An arginine on a helix was the most distinctive residue of the site, forming salt bridges to both chains of the starting antibody Fv. The target was the SH2 domain of mouse SH2 domain-containing adapter protein B. Every structure and change in binding described here was computed, and none was measured.

Target sequence: WYHGAISRSDAENLLRLCKECSYLVRNSQTSKHDYSLSLKSNQGFMHMKLAKTKEKYVLGQNSPPFDSVPEVIHYYTTRKLPIKGAEHLSLLYPV

Starting design: VH: EVQLVQSGAEVKKPGSSVKVSCKASGGSISNYGVSWVRQAPGQGLEWMGVIIPIFGILNYAQKFQGRVTITADESTSTAYMELSSLRSEDTAVYYCARGREIDEENLALAYWGQGTLVTVSS VL: NFMLTQPHSVSESPGKTVTISCTRSSGSDGKIIAQWYQQRPGSAPTTVIYDNSKRPSGVPDRFSGSIDSSSNSASLTISGLKTEDEADYYCQSFDSSNYYVVFGGGTKLTVL

Predicted structure:
């Protein structure tokens, strides 16, 4: 699921024909120390910030802090994403 | 097709407040974020703030911090901007603009309201 | 946060090509991601380019966008200029660290 330095547009192309809850992680285009989570929904694509702050990783604004990106991903394979209005989404299908 | 319809022009006295509404039709505002942008006569676009309810984001330009309040009512697909302690230099056209994509890292404004002229005069 | 600098004005003849630059201030992290808006006199802005190079539905393909990461800049190129392209053009970027929208100062395009 980790794709490194691919662009936001590249991530959307990889996800375009995928089913809902398909996802990948990439390097942030706008921050050298952060990652981005790109996700397919029925409404299109979602891009969430995976920020590193004080050696912890947080997904969006409302996730718990984690020690690593793989722990963030694992946590949300069985739980809904920390976003209002898309509570049916989780990280089901790695791309 | 998403359309943003803003409330009508207003004439205000210095020291008062104004609240401008922005109603979306044909789509949601809560997932895509709404920015407020003003333009004084003969001047460029000046960003005032953004609300992105799905991500829990609310942020104001430093120039307007303490005077501006941006809210969204998801049930009516309406965003609001209230500017207090008005001065003559607040005379401008105020635009709302909705985001294009559900993206925490890039905010591209896709749909613009028609603008609301606010005139502040004694 | 960063600043975006545009030329104040540019002019070119009908049928020719014009390029409008947008330079992001130094000290910014990551690659520039730019949007471009057109504003005709007396009208609300409309989006002509987003995500560096994408065109919204209904925008002619003579409008194109590009970036140059080495110069920390974005460009809007309008080919086959028409008199109706005479407008103000604004670049815009987003500071995702501070959730801040930044506009360039705008460029007045004159088609002579």
């Amino acid at each position: 699921w980790y794709h490194g330095a691919i662009s936001r547009s590249d991530a959307e192309n990889l996800l375009r024909l995928c089913k809902e809850c398909s996802y990948l992680v990439r390097n942030s285009q706008t921050s050298k120390h952060d990652y981005s989570l790109s996700l397919k929904s029925n409404q299109g694509f979602m891009h969430m910030k995976l920020a590193k702050t004080k050696e912890k990783y947080v997904l969006g604004q409302n996730s718990p802090p984690f020690d690593s990106v793989p722990e963030v991903i694992h946590y949300y394979t069985t739980r809904k994403l920390p976003i209002k209005g898309a509570e049916h989404l989780s990280l089901l299908y790695p791309v | 097709e998403v359309q943003l319809v803003q409330s009508g022009a207003e004439v205000k006295k210095p020291g008062s407040s104004v609240k401008v509404s922005c109603k979306a039709s044909g789509g949601s505002i809560s997932n895509y974020g709404v920015s407020w942008v003003r333009q004084a006569p003969g001047q460029g676009l000046e960003w005032m703030g953004v609300i992105i309810p799905i991500f829990g984001i609310l942020n104001y330009a430093q120039k307007f911090q303490g005077r501006v309040t941006i809210t969204a009512d998801e049930s009516t697909s309406t965003a609001y901007m209230e500017l207090s302690s008005l001065r003559s230099e607040d005379t401008a056209v105020y635009y709302c603009a909705r985001g294009r994509e559900i993206d925490e890292e890039n905010l591209a404004l896709a749909y613009w309201g028609q603008g609301t002229l606010v005139t502040v005069s004694s | 946060n960063f600043m975006l600098t545009q030329p104040h004005s540019v002019s070119e003849s009908p049928g020719k090509t014009v390029t409008i630059s947008c330079t992001r201030s130094s000290g910014s992290d990551g690659k520039i991601i730019a949007q471009w808006y057109q504003q005709r006199p007396g009208s609300a802005p409309t989006t002509v380019i987003y995500d560096n190079s994408k065109r919204p539905s209904g925008v002619p393909d003579r409008f194109s966008g590009s970036i140059d990461s080495s110069s920390n800049s974005a460009s809007l190129t309008i080919s086959g200029l028409k008199t109706e392209d005479e407008a103000d053009y604004y670049c815009q970027s987003f500071d995702s660290s501070n959730y801040y929208v930044v506009f360039g100062g705008g460029t007045k395009l004159t088609v002579l």

Numbering is sequential along each chain. Binder residues are marked heavy or light, and unmarked residues are the target's. The heavy CDR-H3 loop lay beside that arginine, Arg8, paired its backbone with the strand at His47, and reached a polar cluster of Arg26, Ser28 and Ser36.

Mutant 1 combined heavy Ile102 to Val, heavy Asp103 to Gln and light Asp51 to Leu. The isoleucine had rested on Met46, and both aspartates had formed salt bridges with Arg8. Given these edits, the model expected greatly diminished binding. No reliable pose emerged. Removing negative charge around Arg8 was a plausible cause, though the edits were not separated.

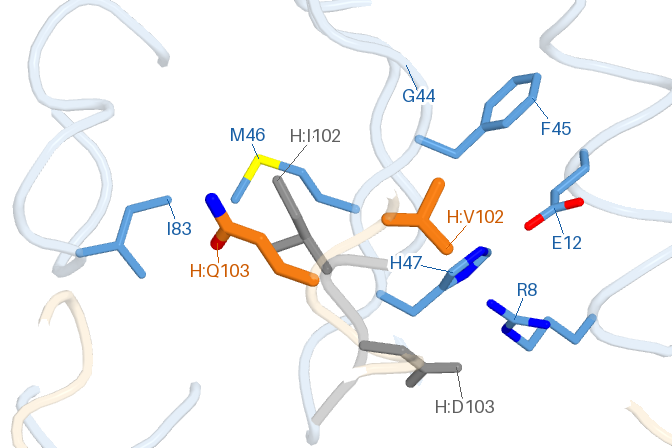
Heavy Asp103 to Gln and Ile102 to Val, laid onto the earlier pose, with old side chains gray, new ones orange, and target residues including Arg8, Met46 and His47 blue. Only one of the repeated predictions is pictured each time, with dashes for its possible hydrogen bonds; the text follows the consensus of the predictions, so the two can differ.

Mutant 2 changed heavy Ala108 to Glu, at a CDR-H3 position with no steady target contact. Incorporating it was predicted to boost affinity, and this became the incumbent, the best design so far. The glutamate made no lasting contact either. Heavy Phe55 gained packing against Met46, and heavy Glu105 against Lys49, so any benefit was presumably indirect.

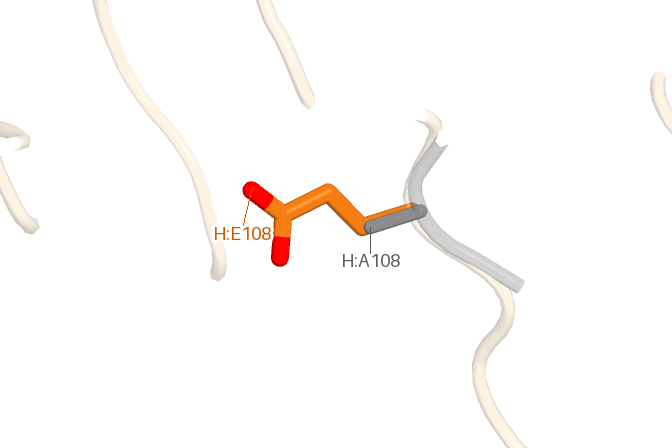
Heavy Ala108 to Glu, with no target residue near enough to draw.

Mutant 3 carried heavy Pro53 to Leu, light Tyr50 to Asn and light Asp51 to Glu. The proline had grazed Lys84, the framework tyrosine had grazed Arg8, and the aspartate had paired with Arg8. The entry for these edits was a predicted regression from the incumbent. The glutamate kept the salt bridge and added a hydrogen bond to Ser9, the leucine still grazed Lys84, and the asparagine lost touch. These contacts did not readily explain the decline.

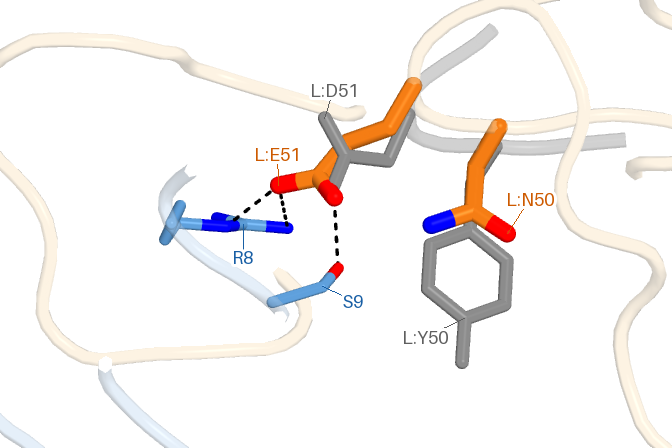
Light Asp51 to Glu and Tyr50 to Asn beside target Arg8 and Ser9.

Mutant 4 changed heavy Glu105 to Asp. The glutamate had hydrogen-bonded to Ser28 and Ser36 and lain against Lys49. As a result of the edit, computed affinity decreased. The aspartate bonded to Ser28 and Thr30 but missed Ser36 and Lys49, and light-chain contacts with Gln29 and Thr30 were lost. With charge unchanged, the shorter reach was the likely cause.

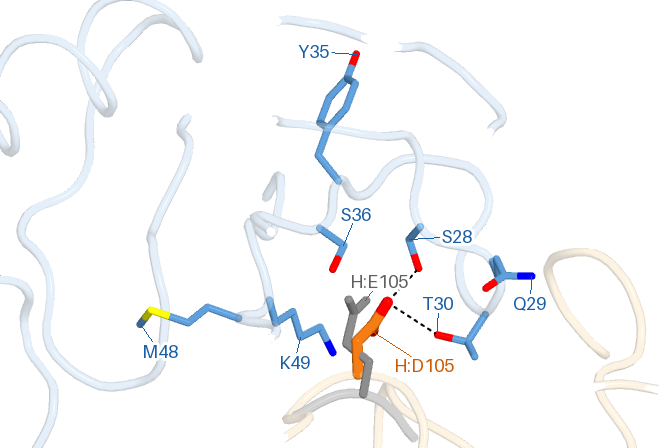
Heavy Glu105 to Asp among target Ser28, Thr30, Ser36 and Lys49.

Mutant 5 combined heavy Ile54 to Trp, heavy Glu101 to Gly and heavy Ile102 to Phe. The isoleucines had touched Ile83 and Met46 respectively, and the glutamate had sat near the like charge of Glu12. In the event of these edits, affinity was expected to fall sharply. The tryptophan lay along Lys84, Gly85 and Ala86 instead of Ile83, the glycine brushed Phe45, and the phenylalanine kept Met46. Heavy Glu104 lost its bond to Gln61. Extra bulk or a looser loop may have unsettled the fit.

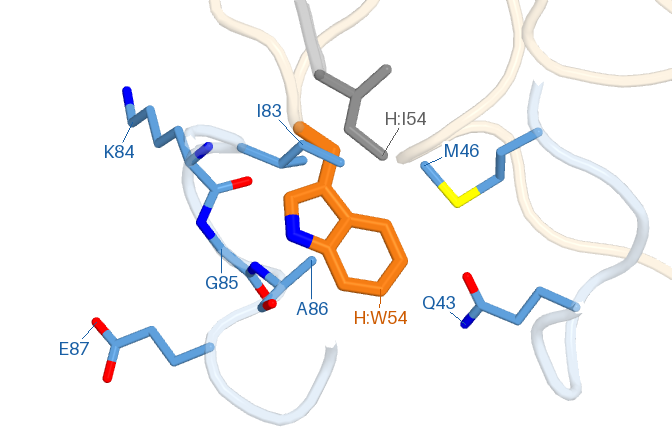
Heavy Ile54 to Trp near target Met46, Ile83, Lys84 and Ala86.

Mutant 6 changed light Asp51 to Gly, at the CDR-L2 salt bridge to Arg8. Given this edit, the model expected diminished binding. Glycine made no stable contact, and packing on Met48 passed from heavy Glu104 to heavy Glu105. This single edit suggested that the salt bridge contributed, although glycine also adds flexibility.

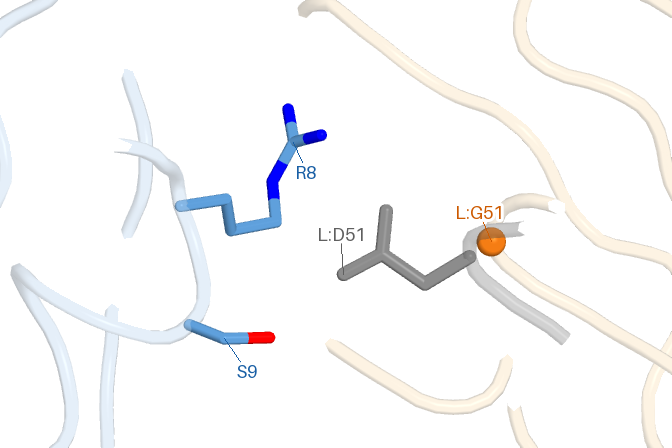
Light Asp51 to Gly beside target Arg8 and Ser9.

Mutant 7 changed heavy Phe55 to Leu in CDR-H2, where the ring had covered Met46, Met48 and Ile83. Incorporating leucine was predicted to reduce affinity. It reached only Met48, and heavy Ile54 also let go of Ile83. The smaller side chain probably covered too little of this hydrophobic patch.

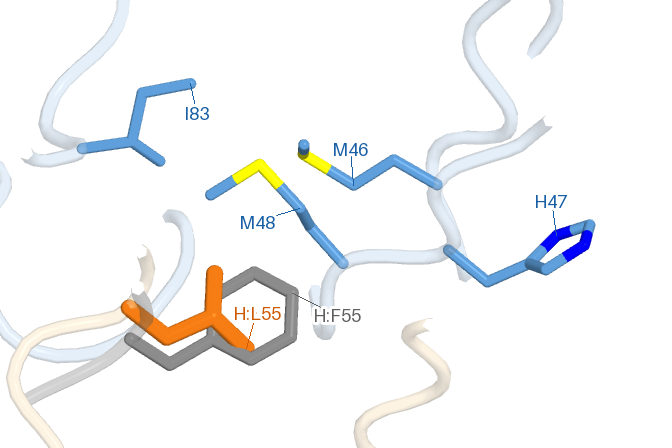
Heavy Phe55 to Leu with target Met46, Met48 and Ile83.

Mutant 8 changed heavy Ile57 to Leu, where CDR-H2 had leaned on Gln61. The entry for this edit was a computed step back from the incumbent. Leucine only skimmed Gln61. Since the two side chains are isomers, the position of the branch seemed to matter.

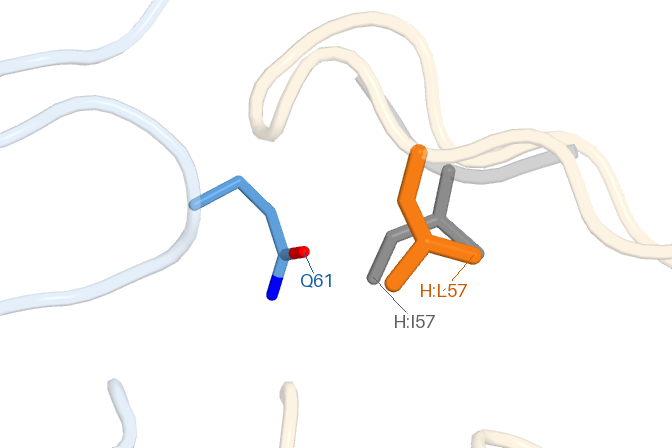
Heavy Ile57 to Leu beside target Gln61.

Mutant 9 carried heavy Asn31 to Leu, heavy Gly56 to Asp and heavy Asn106 to Asp. The first asparagine, in CDR-H1, had hydrogen-bonded to Gln43, the glycine had grazed Lys84, and the second asparagine had lain against Arg8. As a result of these edits, predicted affinity increased, and all three passed into the incumbent. The leucine rested on Gln43, heavy Asp56 bonded to Asn62 and formed a salt bridge with Lys84, and heavy Asp106 formed one with Arg8. Better charge pairing was a likely reason, but no single edit could be credited.

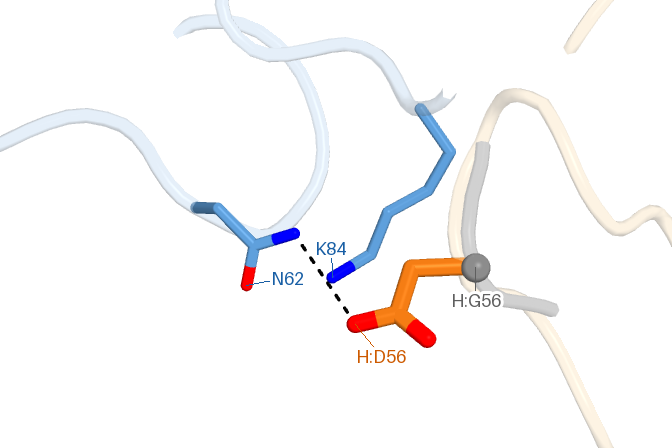
Heavy Gly56 to Asp with target Asn62 and Lys84.

Mutant 10 paired heavy Phe55 to Tyr with heavy Glu104 to Leu. The ring had covered the hydrophobic patch, while the glutamate had lain along Met48 and Lys49, bonding to Gln61 and the backbones of His47 and Lys49. With both edits, affinity was expected to drop steeply. The complex could not be placed with confidence. Leucine cannot make side-chain hydrogen bonds, and a hydroxyl may suit the patch poorly, so either could have contributed.

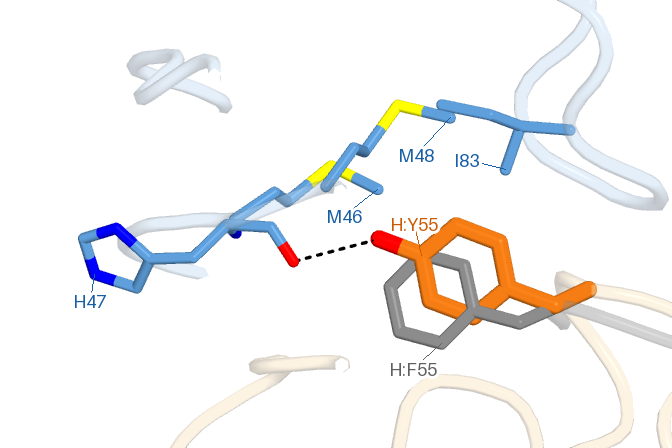
Heavy Phe55 to Tyr with target Met46, Met48 and Ile83.

Mutant 11 changed heavy Glu101 to Lys. The glutamate had touched Arg8 while sitting close to Glu12. Given this edit, the model expected essentially unaltered binding, and the incumbent stayed. Lysine formed a salt bridge with Glu12 but no longer lay against Arg8. Beside opposite charges, either sign may have traded an attraction for a repulsion.

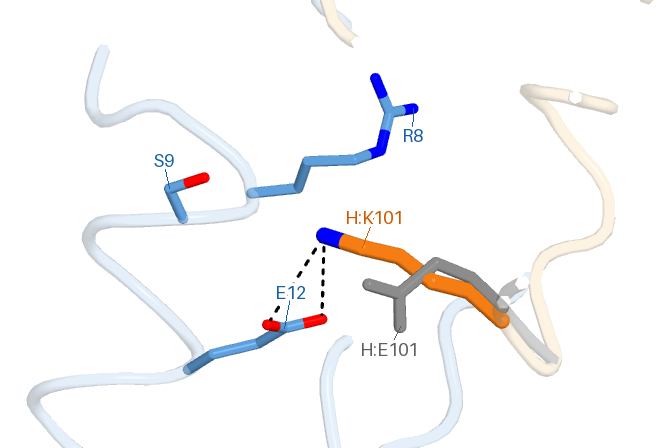
Heavy Glu101 to Lys near target Arg8, Ser9 and Glu12.

Mutant 12 combined heavy Glu101 to Tyr with heavy Asp106 to Asn, a reversion. The glutamate had lain by Arg8 and Glu12, and the aspartate had paired with Arg8. Incorporating both was predicted to boost affinity, and this became the incumbent. Tyrosine rested against Arg8 and Glu12, and the asparagine touched Arg8 and Thr30, bonding to Arg8 through its backbone. Heavy Phe55 lost Met46 and Ile83. A neutral ring may have suited the mixed charges of the helix, though its share was not isolated.

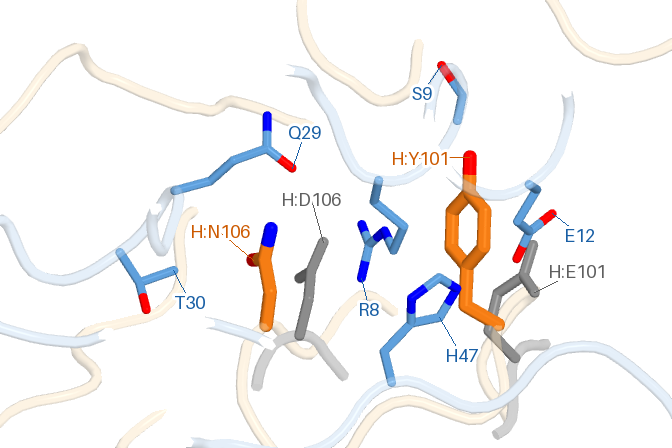
Heavy Glu101 to Tyr and Asp106 to Asn with target Arg8, Glu12 and Thr30.

Mutant 13 changed heavy Asn106 to Ser, where the asparagine had touched Arg8 and Thr30. The entry was a modelled regression from the incumbent. Serine kept the backbone bond to Arg8 without the packing, and heavy Asp103 and heavy Glu104 lost packing too. It was probably too small to support the loop.

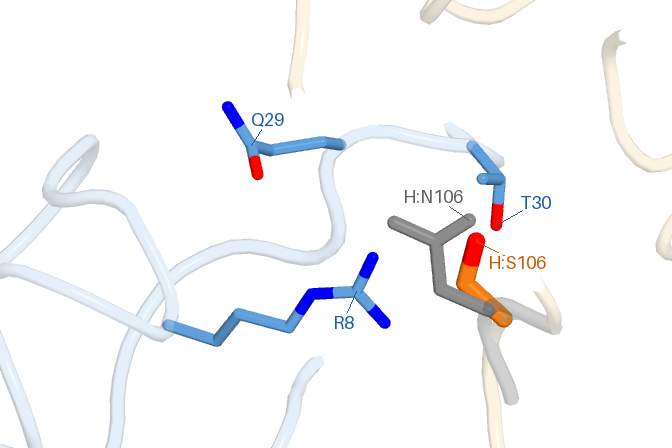
Heavy Asn106 to Ser near target Arg8, Gln29 and Thr30.

Mutant 14 paired heavy Pro53 to Gln with heavy Tyr101 to Asp. The proline had brushed Lys84, and the tyrosine had covered Arg8 and Glu12. As a result of the pair, computed affinity decreased. Glutamine still only brushed Lys84, while aspartate gave up the ring's packing and put negative charge back near Glu12. That offered a plausible reason, but losing the proline may also have mattered.

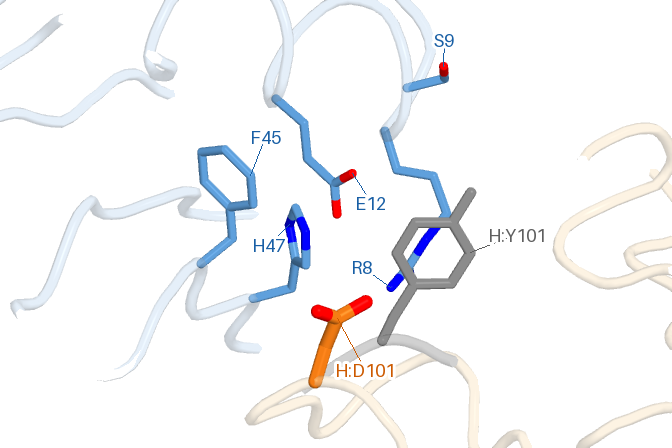
Heavy Tyr101 to Asp near target Arg8, Glu12 and Phe45.

Mutant 15 carried heavy Asp103 to Thr, heavy Glu105 to Gln and light Lys31 to Trp. The acids had formed salt bridges with Arg8 and Arg26 respectively, and the lysine had grazed Gln29. In the event of these edits, affinity was expected to decrease. Threonine bonded to the His47 backbone, glutamine kept Ser36, and tryptophan lay on Lys32. These neutral contacts apparently did not make up for the lost salt bridges.

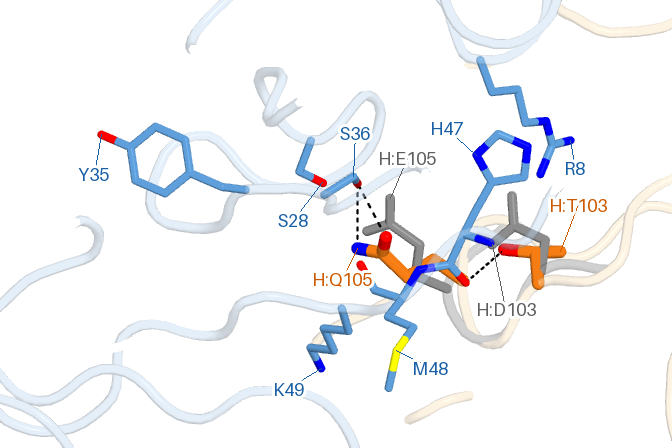
Heavy Glu105 to Gln and Asp103 to Thr with target Arg8, Ser36 and His47.

Mutant 16 changed heavy Phe55 to His, where the ring had been resting on Met48. Given this edit, the model expected greatly diminished binding. There was no dependable pose from which to read contacts. A smaller, more polar ring probably suited the hydrophobic surface poorly.

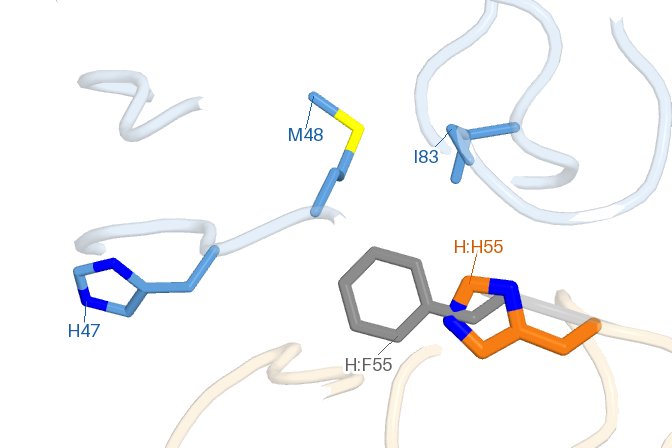
Heavy Phe55 to His with target His47, Met48 and Ile83.

The best design overall was mutant 12, with a confidently modelled interface and predicted binding far better than at the start. It carried heavy Asn31 to Leu, heavy Gly56 to Asp, heavy Glu101 to Tyr and heavy Ala108 to Glu.

Final design: VH: EVQLVQSGAEVKKPGSSVKVSCKASGGSISLYGVSWVRQAPGQGLEWMGVIIPIFDILNYAQKFQGRVTITADESTSTAYMELSSLRSEDTAVYYCARGRYIDEENLELAYWGQGTLVTVSS VL: NFMLTQPHSVSESPGKTVTISCTRSSGSDGKIIAQWYQQRPGSAPTTVIYDNSKRPSGVPDRFSGSIDSSSNSASLTISGLKTEDEADYYCQSFDSSNYYVVFGGGTKLTVL

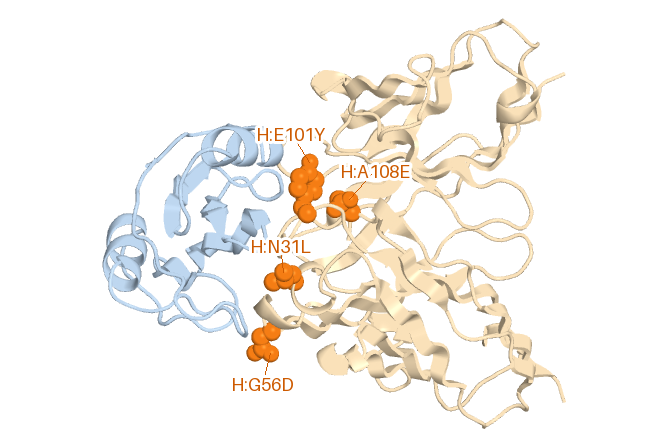
The whole final complex, with the target pale blue, the binder pale orange, and side chains that differ from the start as orange spheres.

The predictions favored a CDR-H3 that paired its backbone with His47, together with acids facing the target's arginines: heavy Asp103 and light Asp51 at Arg8, and a full-length glutamate at heavy 105 reaching Arg26, Ser28 and Ser36. They also favored phenylalanine at heavy 55 against Met48, isoleucine at heavy 57 against Gln61, asparagine over serine at heavy 106, and glutamate at heavy 108 despite its lack of steady contact. On the evidence of combined edits only, they favored tyrosine at heavy 101 across Arg8 and Glu12, aspartate at heavy 56 by Lys84, leucine at heavy 31, and keeping heavy Ile54, heavy Ile102 and heavy Glu104. They disfavored neutralizing the acids that met the arginines, shortening heavy Glu105, and making heavy Phe55 smaller or more polar.